# Mutations at the interface between a nanobody and a Peribacillus PAS domain protein

The target was a PAS domain-containing protein from Peribacillus, possibly a single domain of it: MESSKDIIYCYESNPSSKFRYLSPSINTLLGQGVLEEAYNDPSSPFERIHPDDLELLNEKIYGGIDYTKPVIQRWRTIEGDFLWFEEYATPIYEKEQLVAVQGIIRNFDER

The starting binder was a 118-residue nanobody: QVQLVETGGGLVQPGGSLKLSCAASGSILSFLTLGWYRQAPGKQRELVATMVAGIVKISEDSVKGRFTISRDNAKNTVYLQMNSLKPEDTAVYYCNASYRLGGDDEYWGQGTQVTVSS

The two are predicted to dock like this:
């Protein structure tokens, strides 16, 4: 079940780099204009990741993502505040080649 | 302080290939962006190729399909493979790394000259 805290996406990585779908709830969570920014430049959401989370994110991307575990990271809102998110992703393959990733990104409170 | 050092430039005939290397003094896993820029005489520096996390961007149609950016995280090195070189590719090529898109939190190498002449 979707909630106001869930961001739903499908990101195509092959043959192109673009969002097939990104739910408008990203604007509610991160601020107005973030949805349009992401559709215009699919790399733009990465700029919002807290610098301290970049090395871990890159290690997962280049060391092979374990899709059975969430990705935990902080994203900056348009006001400059950082919120915690957990992301659950499912890879989509065609002929053994990764072509897209779809998933759910959920805001949660830090402990 | 991270330092970036480019190597692999030189003189090459049209149609030839070169592979540029950019060695970082620290971990390249800490950067949001890694990229290559070039500056021809009398022109502004322009983006050639960049990686934003796992997303590769090639900035100009004229290099698309000929140039490939890649990285070796274990060696903290970024590469630019340049194929089918043309005289208009003649420029100083610069490596760039940044914690943010287009910000003051970026590092540049000294550049390496690529000359393509007939």
């Amino acid at each position: 079940m979707e909630s106001s805290k869930d961001i739903i996406y499908c990101y195509e990585s092959n043959p192109s780099s673009k969002f097939r779908y990104l739910s408008p709830s990203i604007n509610t969570l991160l601020g107005q204009g973030v949805l349009e920014e992401a559709y215009n430049d699919p790399s733009s959401p990465f700029e919002r990741i807290h610098p301290d989370d970049l090395e871990l994110l890159n290690e997962k991307i280049y060391g092979g993502i374990d899709y059975t575990k969430p990705v935990i990271q902080r994203w900056r809102t348009i006001e400059g505040d950082f919120l915690w998110f957990e992301e659950y992703a499912t890879p989509i393959y065609e002929k053994e080649q990764l072509v897209a990733v779809q998933g759910i990104i959920r805001n949660f409170d830090e402990r | 302080q991270v330092q970036l050092v480019e190597t692999g430039g030189g003189l090459v005939q049209p149609g030839g290939s070169l592979k540029l290397s950019c060695a970082a003094s620290g971990s390249i896993l800490s950067f949001l962006t890694l990229g290559w820029y070039r500056q021809a005489p009398g022109k502004q520096r322009e983006l050639v190729a960049t990686m934003v996390a796992g997303i590769v961007k090639i900035s100009e149609d004229s290099v698309k399909g000929r140039f490939t950016i890649s990285r070796d995280n274990a060696k903290n090195t970024v590469y630019l493979q340049m194929n089918s070189l043309k005289p208009e590719d003649t420029a100083v090529y610069y490596c760039n790394a940044s914690y943010r898109l287009g910000g003051d939190d970026e590092y540049w190498g000294q550049g390496t000259q690529v000359t393509v002449s007939s």

All structures and binding outcomes described here were computed, with no experimental measurements behind them. Residues are numbered sequentially along each chain, not by an antibody scheme.

The site was largely helical. From the binder's CDR1, L32 lay against target F46, E47 and L54, while L29 and F31 made backbone hydrogen bonds to target N58. In CDR2, A53 and I55 also met target F46, V52 rested on target S43, and K57 paired with target D41. Framework R71 engaged target Y62, and R100 and L101 of CDR3 reached target E47. Each step mutated the best design so far, called the parent.

## CDR2 and its neighbours around target F46

All told, the V52T/I55R variant of step 1 was predicted to bind more weakly than the parent. Binder V52 had contacted target S43, and I55 had lain against target Y11, S43 and F46. The variant could not be placed reliably, but adding a hydroxyl and a charge may have suited this partly aromatic surface poorly.

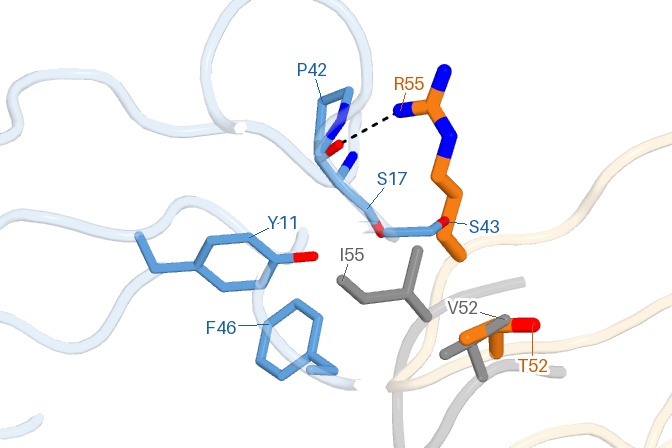
V52T/I55R, with old side chains in gray, new ones in orange and target Y11, S17, P42, S43 and F46 in blue. In every panel, a dashed line is a polar contact in that particular model; the discussion ignores those that don't recur across predictions.

Carrying L29Y/M51Y in step 2, the binder was greatly impaired in predicted binding. Its L29 had rested against target N58 as well as bonding to it, whereas M51 had only grazed target Y62. No dependable pose emerged, so crowding by either tyrosine remained a conjecture.

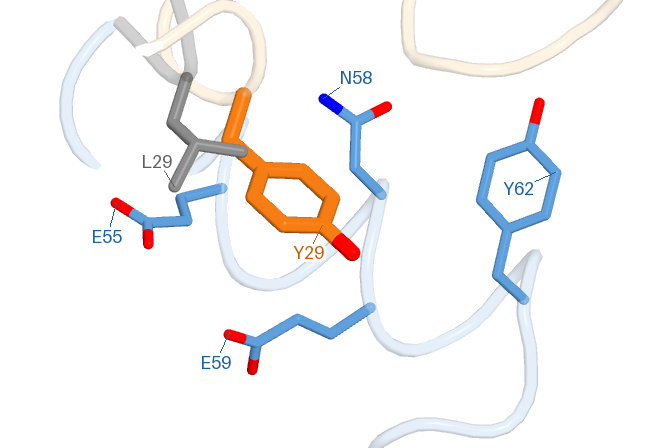
L29Y beside target E55, N58, E59 and Y62.

In step 3, the I55V/Y99N variant showed better predicted binding and became the parent. The shorter V55 kept target S43 and F46, lost Y11 and gained S17 and P42. Binder N99 settled against target L54, which the tyrosine had scarcely reached. Smaller side chains may have let the loops seat more closely, although neither mutation was tested alone.

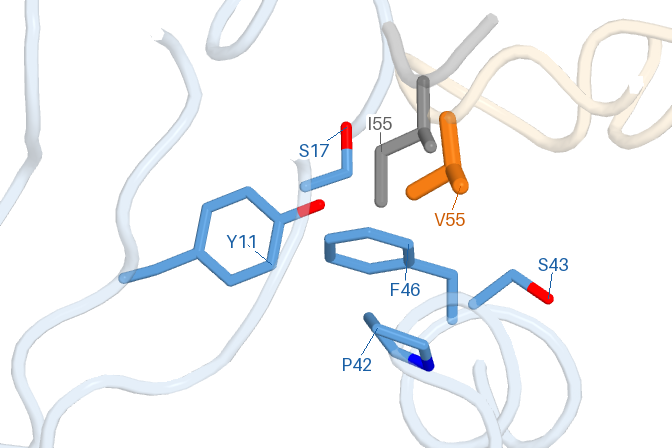
I55V among target Y11, S17, P42, S43 and F46.

The A53G/G54P variant of step 4 looked, in the model, like neither a better nor a worse binder than the parent, which was retained. Without its methyl group, binder residue 53 lost target F46 but kept the backbone hydrogen bond to target Y62. The new proline met target Y11, F46 and I61, perhaps making up the lost nonpolar contact.

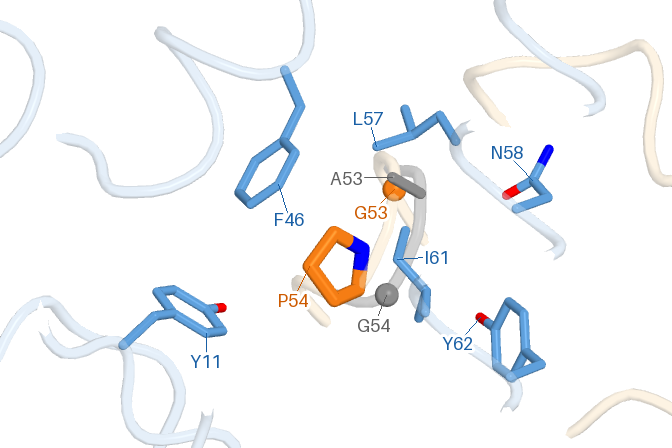
A53G/G54P near target Y11, F46, I61 and Y62.

## CDR3 and the flanking loops

When L29D/R100D was made in step 5, predicted binding fell sharply, and no credible complex was obtained. Binder L29 had lain on target N58, while R100 only brushed target E47 in this parent. Both mutations put carboxylates near acidic residues, target E55 and E59 in one case and E47 in the other, making repulsion a plausible cause.

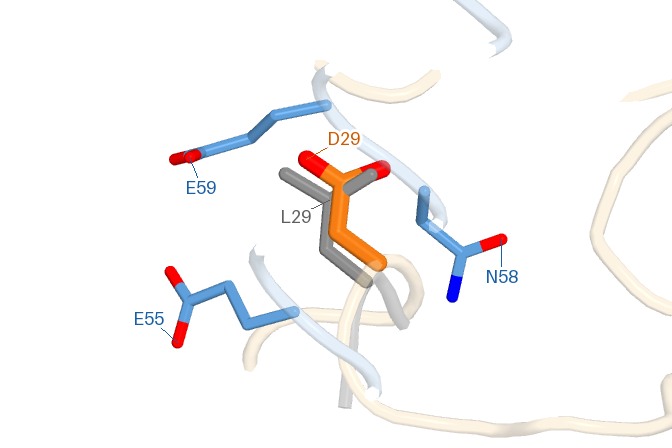
L29D laid onto the parent's pose, beside target E55, N58 and E59.

Modelling N99E/L101R in step 6 suggested essentially unchanged binding, and the pair was not kept. Binder E99 contacted target L54 as the asparagine had. Residue 101 left target P51 and, as arginine, formed a salt bridge with target E47. Exposed ion pairs often gain little over hydration, which could explain the lack of benefit.

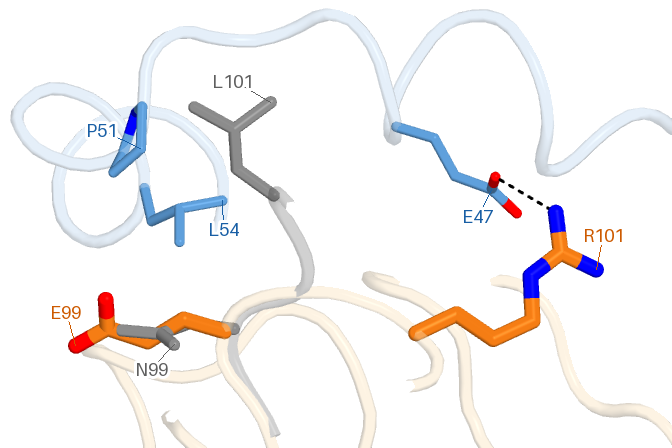
N99E/L101R near target E47, P51 and L54, with the parent laid onto the new pose.

Overall, the V55L/R100F variant of step 7 was expected to bind far more weakly. Binder V55 had fitted against target S17, P42, S43 and F46. Leucine branches farther from the backbone and may have fitted less well, while R100F removed a positive charge near target E47. The pose was too uncertain to favor either explanation.

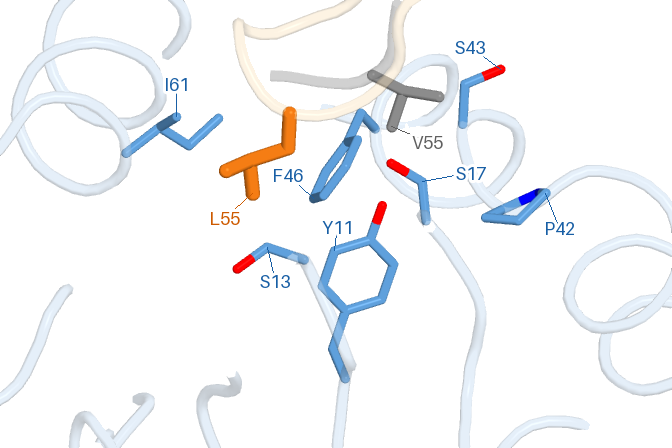
V55L laid onto the parent's pose, near target S17, P42, S43 and F46.

With V55I/N99R in step 8, the binder was about level with the parent in computed binding and did not replace it. The restored isoleucine contacted target P42, S43 and F46 but not S17. Binder R99 lay along target P51 and L54 and formed a salt bridge with target D52. A gain there may have offset a loss at binder position 55, or both mutations may have mattered little.

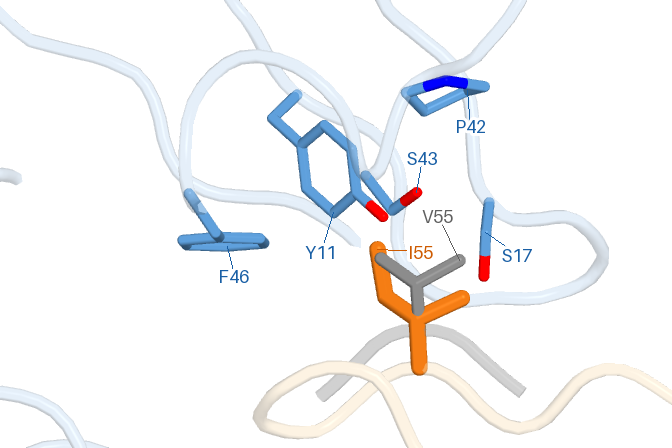
V55I among target Y11, S17, P42, S43 and F46.

## The CDR2 edge near target D41 and S43

The K57L/N99S variant of step 9 showed much poorer predicted binding and had no well-defined pose. Binder K57 had supplied a salt bridge to target D41 and a hydrogen bond to target S43, neither of which a leucine side chain can make. That loss seemed the likelier cause, although N99S also shortened a side chain resting on target L54.

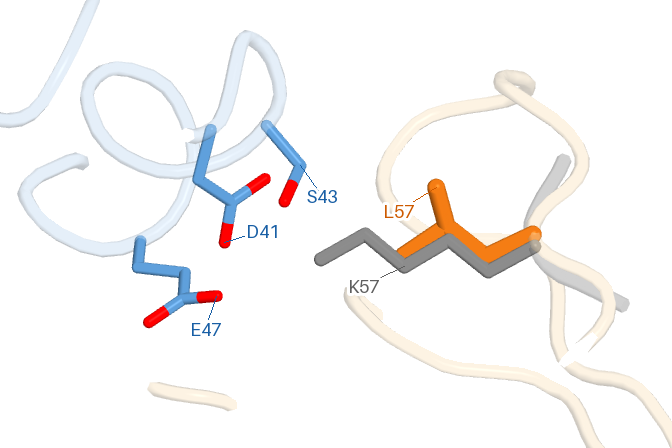
K57L laid onto the parent's pose, beside target D41, S43 and E47.

In step 10, the modelled S30Y/V52L variant looked like a far worse binder than the parent. Binder S30 had made only glancing contact with target L54 and E55, and V52 had sat against target S43. Both replacements were larger and differently shaped, but without a trustworthy pose the contacts could not explain the decline.

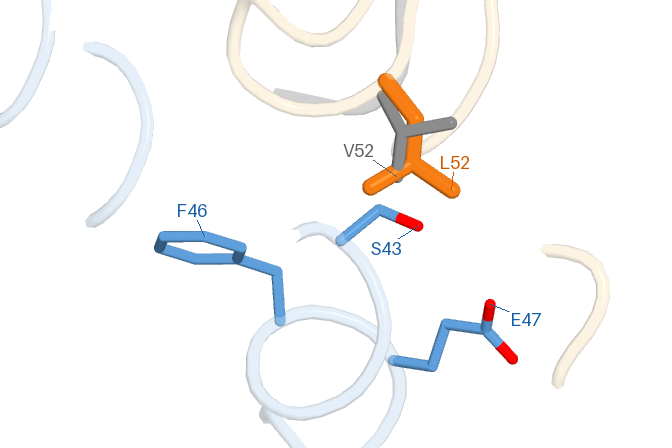
V52L beside target S43, F46 and E47.

On introducing V55L/L101I in step 11, predicted binding went down. Binder L55 kept target F46 and reached I61, but gave up S17, P42 and S43, while binder residue 101 moved from target P51 to E47. Both mutations preserved hydrophobic character, which pointed to shape as the problem. Leucine at position 55 had also accompanied the decline in step 7.

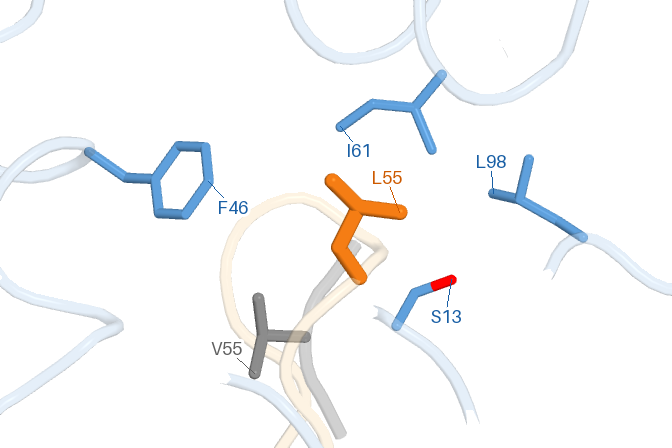
V55L near target S13, F46, I61 and L98, with the parent laid onto the new pose.

## CDR1 and the CDR2 turn on the helical face

Evaluation of L32D/N99D in step 12 predicted much poorer binding, with no reliable placement. Binder L32 had spanned target F46, E47 and L54 at the centre of the site, and N99 had also touched target L54. Aspartate at position 32 would probably have buried a charge against nonpolar side chains and beside a glutamate, though N99D may have contributed.

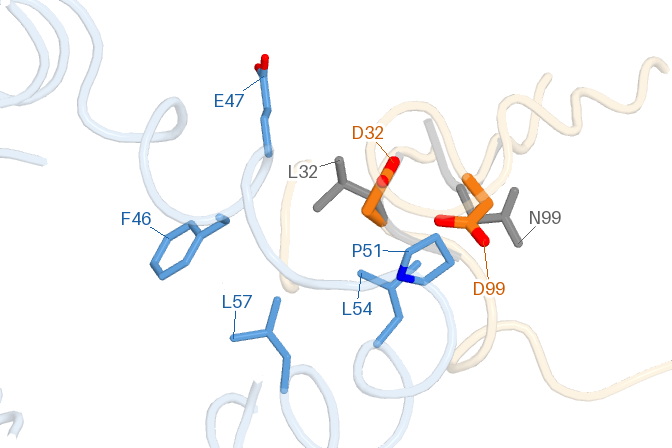
L32D/N99D laid onto the parent's pose, near target F46, E47, P51 and L54.

Taken as a whole, the L29P/F31Y variant of step 13 was computed to bind far more weakly, and its pose was unresolved. Both original residues had made backbone hydrogen bonds to target N58. Proline restricts the backbone and lacks an amide hydrogen, so it may have distorted this arrangement. An effect of the added tyrosine hydroxyl could not be excluded.

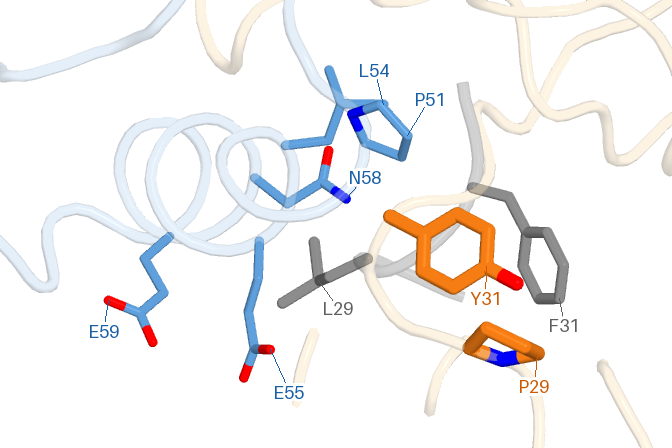
L29P/F31Y near target L54, E55, N58 and E59.

Bearing G54P/S98G in step 14, the binder was essentially unchanged in predicted binding, and the parent stood. The glycine at position 54 had only skimmed target I61 and Y62, whereas proline again lay against target Y11, F46 and I61. Binder residue 98 had no persistent target contact in either form. As in step 4, the proline appeared to be accommodated without net advantage.

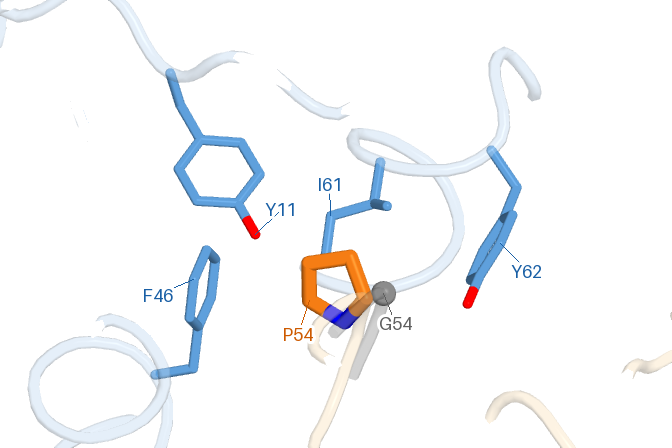
G54P beside target Y11, F46, I61 and Y62.

The L32F/A53N variant of step 15 showed a large loss of predicted binding and could not be positioned with confidence. Binder L32 and A53 had both contacted target F46, and A53 had also bonded to target Y62 through the backbone. Enlarging both may have overfilled this region, with asparagine also bringing a polar amide to a nonpolar surface.

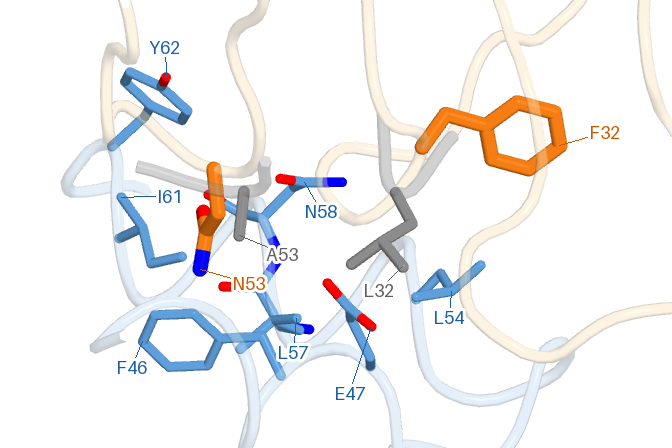
L32F/A53N laid onto the parent's pose, near target F46, E47, L54 and Y62.

## The rim of the interface

In step 16, the S30K/L101S variant looked like a better binder in the prediction and became the parent. Binder K30 lay against target E55, which serine had hardly touched. The opposite charges may have helped, although no salt bridge was seen. Binder S101 lost the leucine's contact with target P51 and made no steady replacement. The contributions of the two mutations could not be separated.

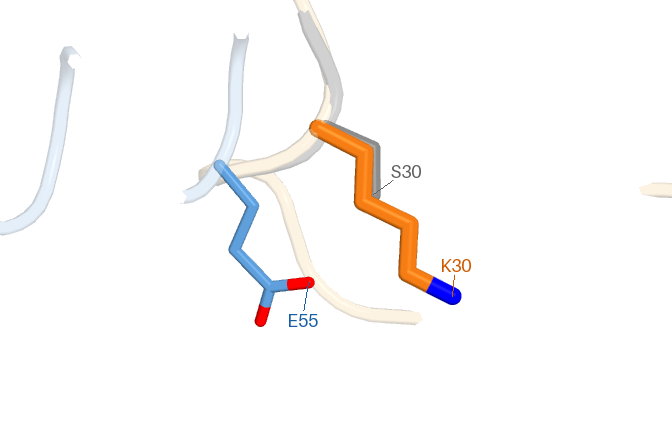
S30K beside target E55.

When V52I/N99H was introduced in step 17, predicted binding stayed about the same, and neither mutation was carried forward. Binder I52 kept target S43 and extended to E47, while H99 largely withdrew from target L54. Isoleucine is both nonpolar and β-branched, like valine, which may distinguish it from the threonine and leucine tried earlier.

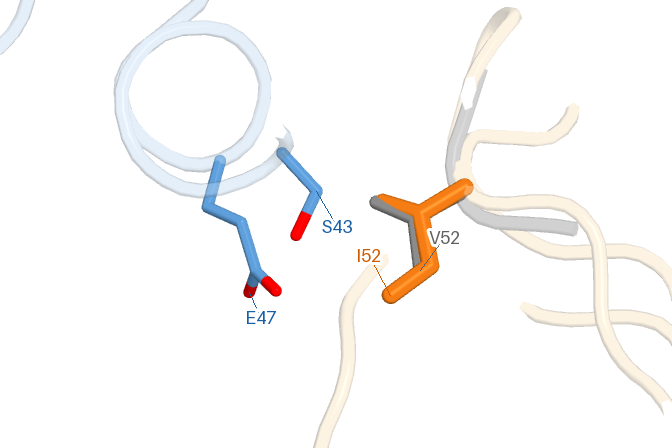
V52I beside target S43 and E47.

Modelling V55I/S101L in step 18 suggested poorer binding than the parent's. Both mutations restored starting residues. Binder I55 added target Y11 and P42 to the valine's contacts with S17, S43 and F46, and L101 met target E47. These broader contacts did not explain the decline, but its direction agreed with steps 3 and 16.

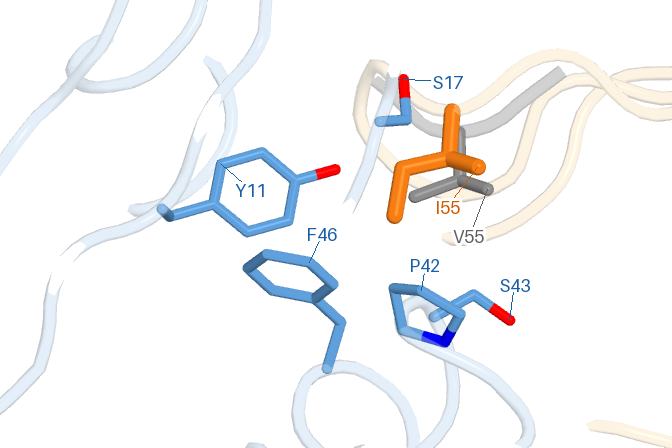
V55I among target Y11, S17, P42, S43 and F46.

## The interface as a whole

The best design, from step 16, carried S30K/I55V/Y99N/L101S: QVQLVETGGGLVQPGGSLKLSCAASGSILKFLTLGWYRQAPGKQRELVATMVAGVVKISEDSVKGRFTISRDNAKNTVYLQMNSLKPEDTAVYYCNASNRSGGDDEYWGQGTQVTVSS

It was predicted to bind far better than the starting nanobody, although its interface was modelled with only moderate confidence.

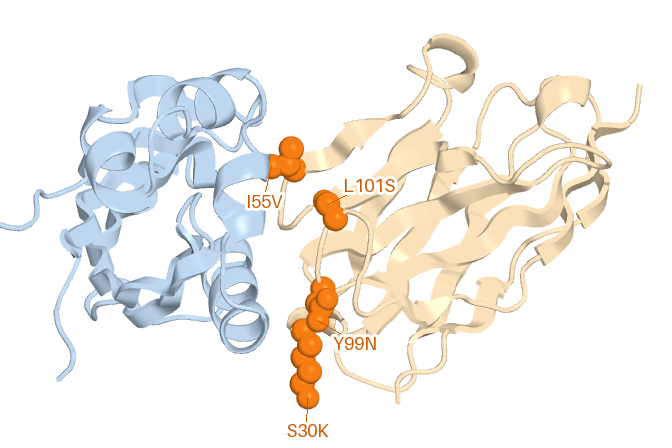
The final complex, with the target in pale blue, the binder in pale orange and side chains that differ from the start as orange spheres.

The predictions favored a compact nonpolar centre, with binder L32, A53 and V55 around target F46 and valine or isoleucine at position 52 against target S43. Polar contacts framed it: binder L29 and F31 made backbone hydrogen bonds to target N58, K57 engaged target D41 and S43, and R71, which was never varied, bonded to target Y62.

At the rim, the favored binder had lysine at position 30 beside target E55, asparagine at 99 on target L54, and a small serine at 101. Position 99 appeared fairly permissive, since glutamate, arginine and histidine each occurred in variants level with their parent. Binder R100 ended near the like-charged target R76, yet both variants that replaced it fared far worse.

Because mutations came in pairs, preferences at single positions remained inferences. With that limit, the predictions argued against aspartate at binder position 29 or 32, proline or tyrosine at 29, leucine at 52 or 55, arginine at 55, added bulk at 32 and 53, and loss of K57. They favored closely fitting side chains around target F46, with the polar contacts on either side preserved, over larger residues that simply touched more of the target.